# Designing a minibinder against a bacterial plasmid stabilization protein

The target is a bacterial plasmid stabilization protein, or possibly one domain of it. Its site combines an N-terminal strand, a helical surface of leucines and charged residues, and a neighboring loop.

Target sequence: MITLLAKAERDLRRIGPGPQRGRILAGLRDLDAGSDNLDTKALVGSAPWLRLRVGDYRVLYRDTDSAAGVVHVITRIVHRRELDRAVTTLPEG

Starting design, an 88-residue minibinder: GVSEEAKEIYLELFKSRFSRYLNAVADRGYRELAERAKRLYREFLRMGPGDWERFIEEVERFIAEVARVDSELAKARRFIELLRRLLA

Predicted structure:
């Protein structure tokens, strides 16, 4: 399941409607479905944070377990040029 | 509340999960249950948000019926949480 945090919602608003947001939605659908063709990586030095690549964008998230299964908690959705800065603002833990 | 951007995403995720549920019911050979699930989905697409609470109750009863036939399909009720987030 997907949960968007407030910063991720603001990031989506900044991106605005258009083809890029449509691709991000498709990437989130695939993440929610557990697709095996996703471009995901752990963020080195920033455990437990992960990154999903969607074109020029990076979806920053972490996984948590719930009674309903795995929840992907989305904290940021940023352009690749902003990735390093965004990673420095991720919560520790 | 939930922002318009988040509402768009949660609604699309709900539709995606419901469609996967339909396919899972059909793929396991439950043809009549799959047809009933399709009718529920078409009903959802025609209704407005004011009807969603009643629809959630209807779908929960249907999923419980299917789960009594095949317990592997019981976890599907989890996608209803996406729609409940939109009611907040």
């Amino acid at each position: 399941m997907i949960t968007l945090l407030a910063k991720a919602e603001r990031d989506l608003r900044r991106i605005g409607p258009g083809p890029q947001r449509g691709r991000i939605l498709a990437g989130l659908r695939d993440l929610d479905a557990g697709s095996d063709n996703l471009d995901t990586k752990a963020l080195v030095g920033s455990a437990p944070w992960l990154r999903l690549r969607v074109g020029d964008y990076r979806v920053l998230y972490r996984d948590t377990d719930s009674a309903a299964g795995v929840v992907h908690v989305i904290t940021r959705i940023v352009h690749r040029r902003e990735l390093d800065r965004a990673v420095t603002t991720l919560p520790e833990g | 509340g939930v922002s318009e951007e988040a509402k768009e995403i949660y609604l699309e995720l709900f539709k995606s999960r419901f469609s996967r549920y339909l396919n899972a019911v059909a793929d396991r050979g439950y043809r009549e249950l799959a047809e009933r699930a399709k009718r529920l989905y078409r009903e959802f697409l025609r209704m407005g948000p004011g009807d969603w609470e009643r629809f959630i109750e209807e779908v929960e009863r249907f999923i419980a019926e299917v789960a009594r036939v095949d317990s592997e399909l019981a976890k599907a009720r989890r996608f209803i949480e996406l729609l409940r987030r939109l009611l907040a």

The binder meets the site mainly through helices 1 and 4. All structures and effects described here are computed predictions about the interface, not measurements. Each round makes substitutions in the binder and compares the result with the working design, the best so far.

## Round 1: A6V

A6V, in helix 1, is predicted to destabilize the complex severely. Binder A6 packs against target E9, whereas the valine variant has no reliable binding pose. The helix may sit too close to the target here to accept a branched side chain.

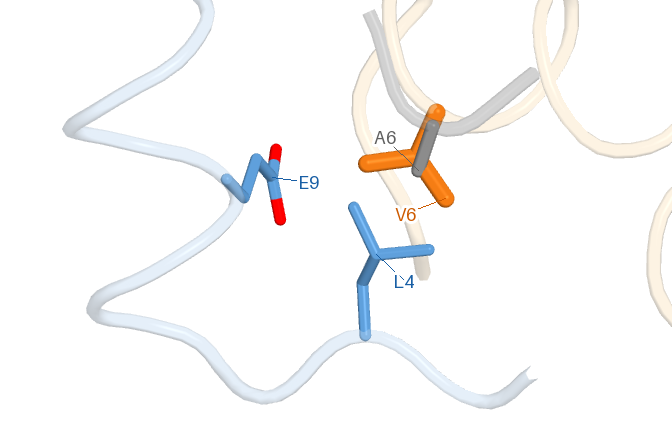
A6V beside target L4 and E9, with the old side chain gray, the new one orange and target residues blue. The close-ups each come from a single predicted structure, whose polar contacts are dashed; some don't hold up in repeat predictions, and the text doesn't count them.

## Round 2: R17M

R17M, also in helix 1, underperforms in silico. Binder R17 forms a salt bridge with target D32; methionine can only rest against D32 and R29. The pose shifts, adding a salt bridge from binder E12 to target R21 but breaking the hydrogen bond from binder S3 to target E9. The new contacts apparently do not repay the losses.

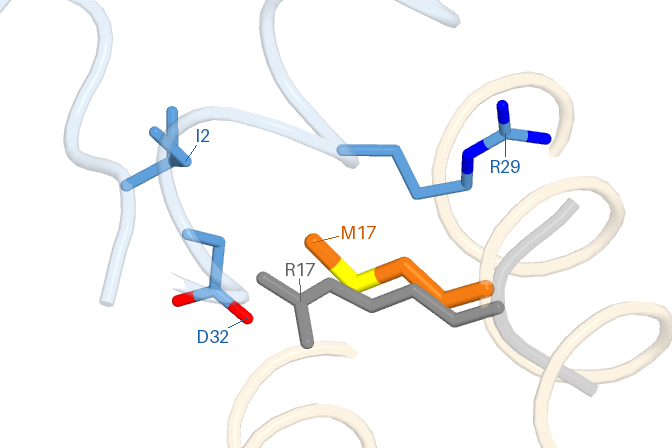
R17M near target I2, R29 and D32, with the old binder superposed on the new pose.

## Round 3: S3Y, E8D, L13Y

Together, S3Y, E8D and L13Y come out far behind in the prediction. Beforehand, loop residue S3 hydrogen-bonds to target E9, while in helix 1 E8 pairs with target R21 and L13 packs on target I2, R29 and D32. The variant cannot be placed with confidence. Bulky rings and a shorter acid could each be responsible.

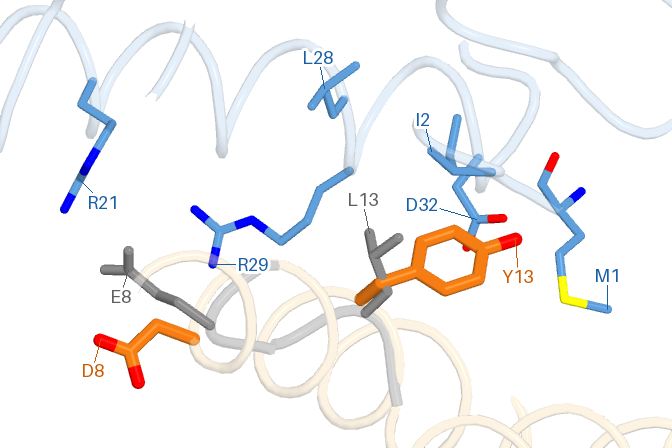
L13Y and E8D, overlaid on the earlier pose, near target I2, R21, R29 and D32.

## Round 4: E5D, R17I, R78L

The predicted effect of E5D, R17I and R78L is negative. The set shortens the helix 1 acid that pairs with target R13, removes the charge facing target D32, and replaces the helix 4 arginine lying against target A68. Disturbed salt bridges are a plausible cause, but the pose is too uncertain to tell.

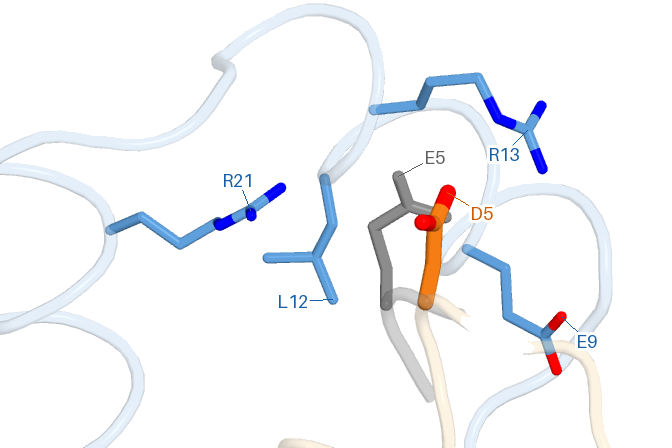
E5D, overlaid on the earlier pose, near target E9, L12, R13 and R21.

## Round 5: L82V

L82V, in helix 4, is predicted to diminish binding. Binder L82 packs against target M1, and with valine no dependable pose emerges. The shorter side chain may fail to reach the target's strand, and valine also suits helices less well than leucine.

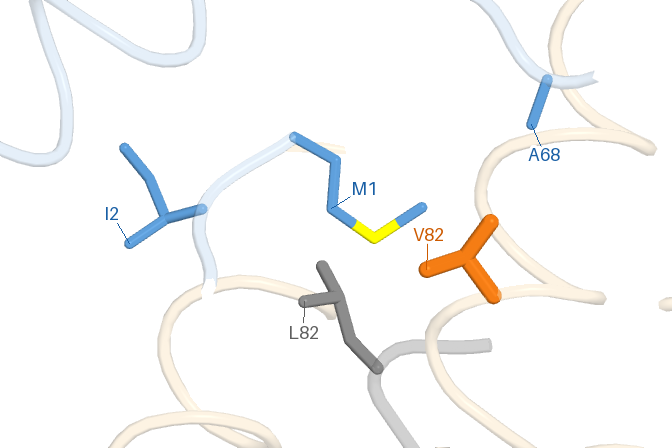
L82V, overlaid on the earlier pose, near target M1, I2 and A68.

## Round 6: R78I

R78I leaves predicted binding essentially unchanged. Binder position 78 trades packing on target A68 for packing on target M1, and binder E12 gains a salt bridge with target R29. The arginine's charge therefore seems dispensable. The starting sequence remains the working design.

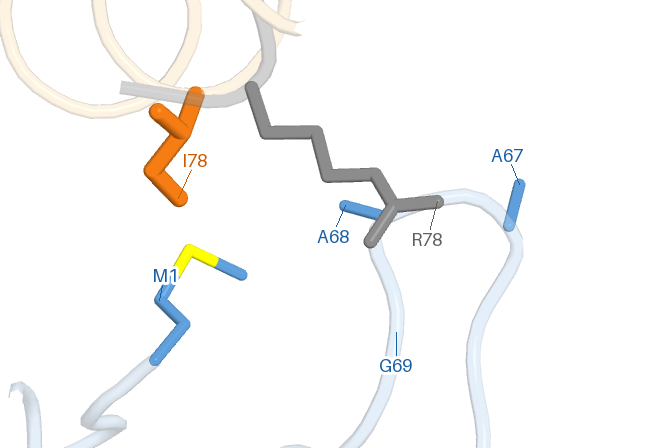
R78I near target M1, A67, A68 and G69.

## Round 7: L13D

With L13D, the design underperforms badly in silico. The binder's leucine lies against target I2, R29 and D32, while the aspartate variant finds no convincing pose. Aspartate probably gives up nonpolar packing while bringing a negative charge close to target D32.

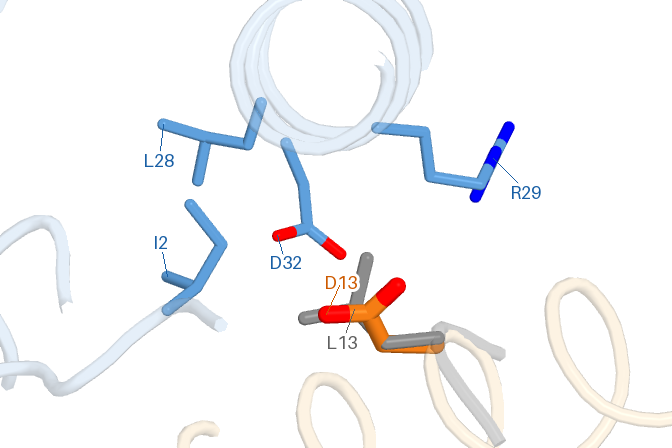
L13D near target I2, L28, R29 and D32.

## Round 8: R78N

R78N comes out behind in the prediction. Binder R78 packs on target A68, and the asparagine variant has no trustworthy pose. Since isoleucine is tolerated, the trouble may be that a short polar side chain offers too little nonpolar surface.

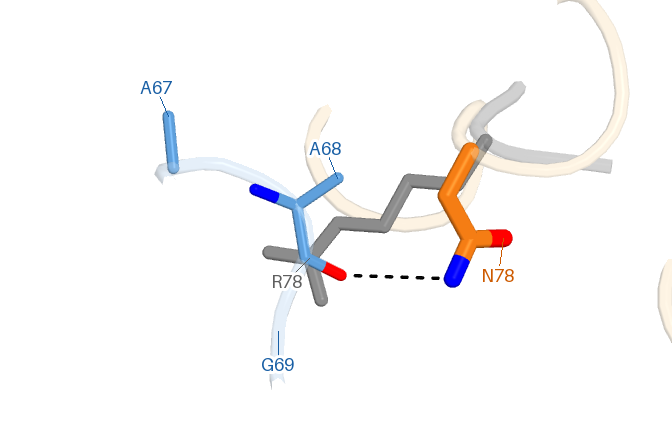
R78N near target A67, A68 and G69.

## Round 9: I9V

I9V, in helix 1, is predicted to boost binding. Binder I9 sits among target L4, L12, L25 and L28; valine keeps these contacts except for L12. Elsewhere, binder E12 gains a salt bridge with target R29, and binder S3 stops packing on target E9. A smaller side chain may let the helix settle more comfortably, though the contacts alone do not establish this. I9V enters the working design.

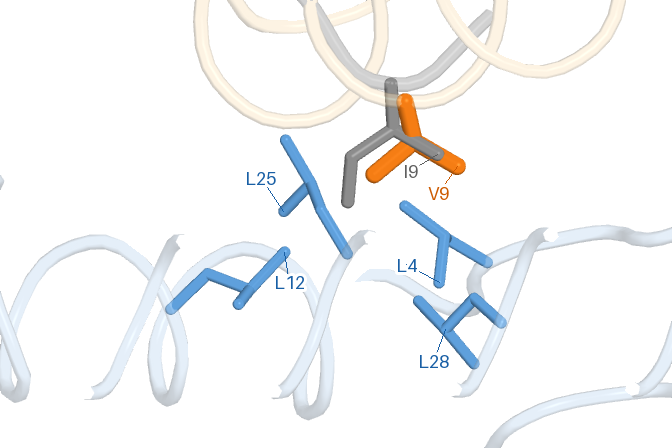
I9V among target L4, L12, L25 and L28.

## Round 10: E12D

The predicted effect of E12D, in helix 1, is neutral. Glutamate and aspartate both pack against target R29 and form a salt bridge with it, so the shorter acid appears to have enough reach. The working design keeps E12.

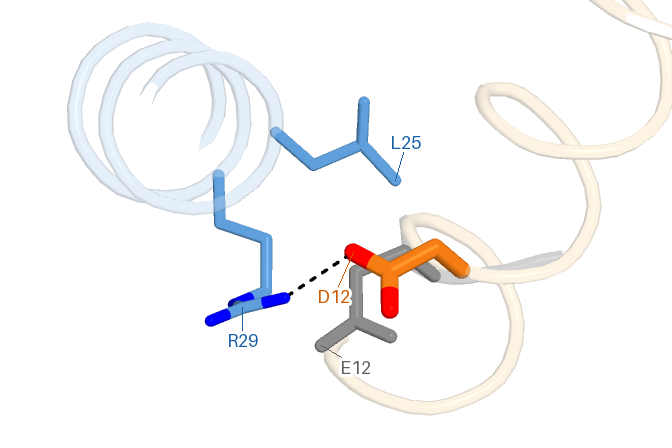
E12D near target L25 and R29.

## Round 11: R17L, E81R, R85F

Combining R17L, E81R and R85F is predicted to destabilize the complex greatly, and the pose becomes unreliable. Leucine cannot maintain the salt bridge from binder R17 to target D32. Binder E81 and R85, in helix 4, have no persistent target contacts in this working design, but both touch the target's strand at the start, so their substitutions may also matter.

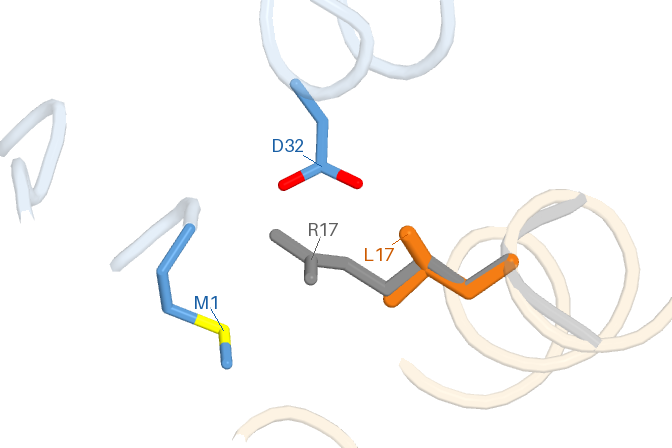
R17L, overlaid on the earlier pose, near target M1 and D32.

## Round 12: L82Y

L82Y outperforms the working design by a wide margin in silico. Where leucine touches only target M1, tyrosine packs on M1, I2 and D32 and hydrogen-bonds to both D32 and the I2 backbone. Binder R17 also gains a hydrogen bond to the D32 backbone. A long aromatic side chain with a polar tip seems well suited to spanning the target's strand and helix. L82Y is carried forward alongside I9V.

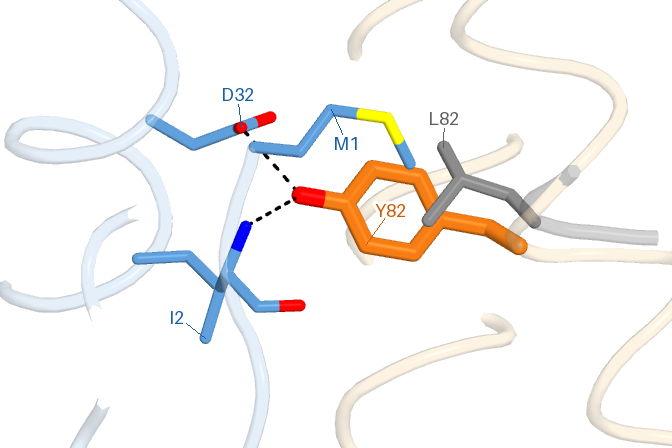
L82Y near target M1, I2 and D32.

## Round 13: R17E, R78H, R85T

R17E, R78H and R85T are jointly predicted to diminish binding. Binder E17 puts a like charge beside target D32, replacing a salt bridge. Binder H78 leaves target A68 for M1 and D32, and T85 loses the arginine's hydrogen bonds to target T3 and the I2 backbone. Salt bridges from binder E12 to target R29 and binder R20 to target D32 also disappear. Repulsion likely contributes, but its share cannot be separated.

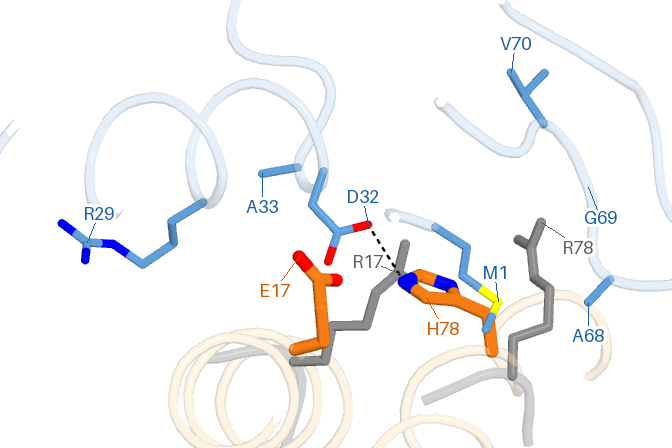
R78H and R17E near target M1, R29, D32 and A68.

## Round 14: V2I, A6V, L13K

For V2I, A6V and L13K, the predicted effect is strongly negative, with no credible pose. Binder V2, in a loop, has no lasting target contact. A6V, facing target E9, is already damaging alone in round 1, and L13K puts a charge against target I2. The result cannot show how much the lysine adds.

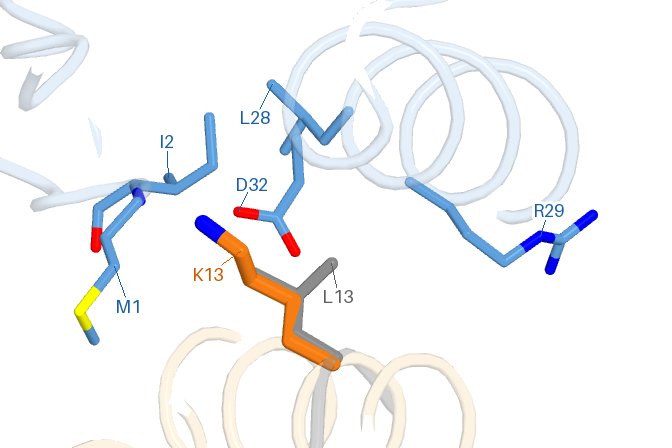
L13K, overlaid on the earlier pose, near target I2, L28, R29 and D32.

## Round 15: K7V, E12D, R78V

K7V, E12D and R78V together come out ahead in the prediction. Binder position 7, in helix 1, has no consistent target contact before or after. Binder D12 keeps the salt bridge to target R29 and packs there instead of on L25. Binder V78 retains packing on target A68 but loses a hydrogen bond to its backbone. These contacts do not explain the gain, and E12D alone is neutral in round 10. All three join the working design.

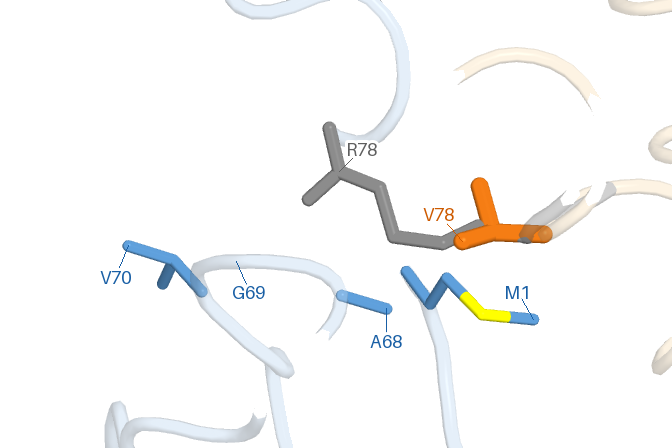
R78V near target M1, A68, G69 and V70.

## Round 16: E5A, L13K, R17K

The variant with E5A, L13K and R17K falls far behind in the prediction, and its pose is unresolved. Alanine removes the salt bridge to target R13, lysine at 13 replaces the leucine against target I2, and lysine at 17 keeps the charge facing target D32 but changes its geometry. Any of these could contribute.

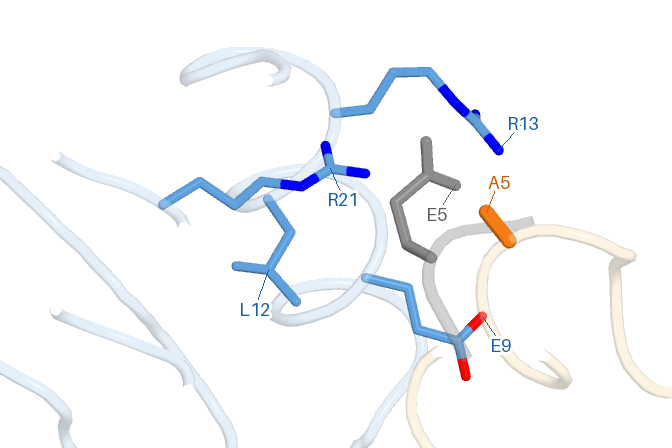
E5A, overlaid on the earlier pose, near target E9, L12, R13 and R21.

## The final design

The best design comes from round 15 and carries K7V, I9V, E12D, R78V and L82Y. It far outperforms the start in silico, and its interface is predicted with confidence.

Final sequence: GVSEEAVEVYLDLFKSRFSRYLNAVADRGYRELAERAKRLYREFLRMGPGDWERFIEEVERFIAEVARVDSELAKARVFIEYLRRLLA

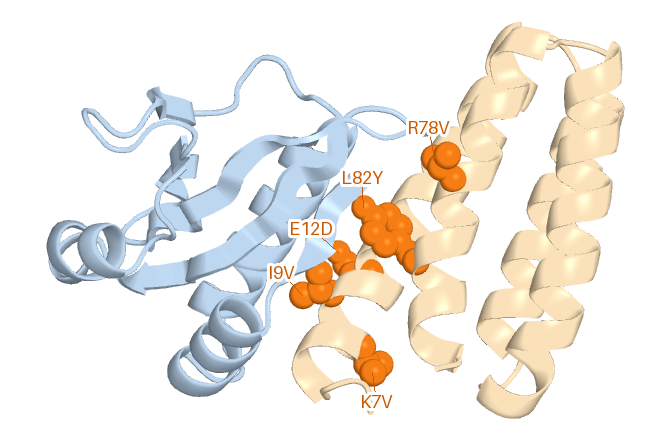
The final complex, with the target pale blue, the binder pale orange and side chains that differ from the start as orange spheres.

## What the predictions favor

The predictions favor closely fitted nonpolar residues along binder helix 1: alanine at 6 against target E9, valine at 9 among target L4, L25 and L28, and leucine at 13 against target I2. Avoid valine at 6 and aspartate at 13; tyrosine and lysine at 13 also fare poorly, though only in combinations.

Around this core, the modelled interface pairs opposite charges. Binder E5, E8 and an acid at 12 meet target R13, R21 and R29, respectively, while binder R17 and R20 meet target D32. Every variant replacing R17 falls behind, although only methionine is tested alone. Binder S3 hydrogen-bonds to target E9, and binder Y10 to the backbone of target L4.

On helix 4, tyrosine at 82 gives the largest predicted gain from a single substitution, linking target M1 and I2 with D32; shortening that position to valine is unfavorable. Binder R85 adds hydrogen bonds along the target's strand. Position 78, near target A68 and M1, accepts arginine, isoleucine or, in combination, valine, while asparagine is best avoided.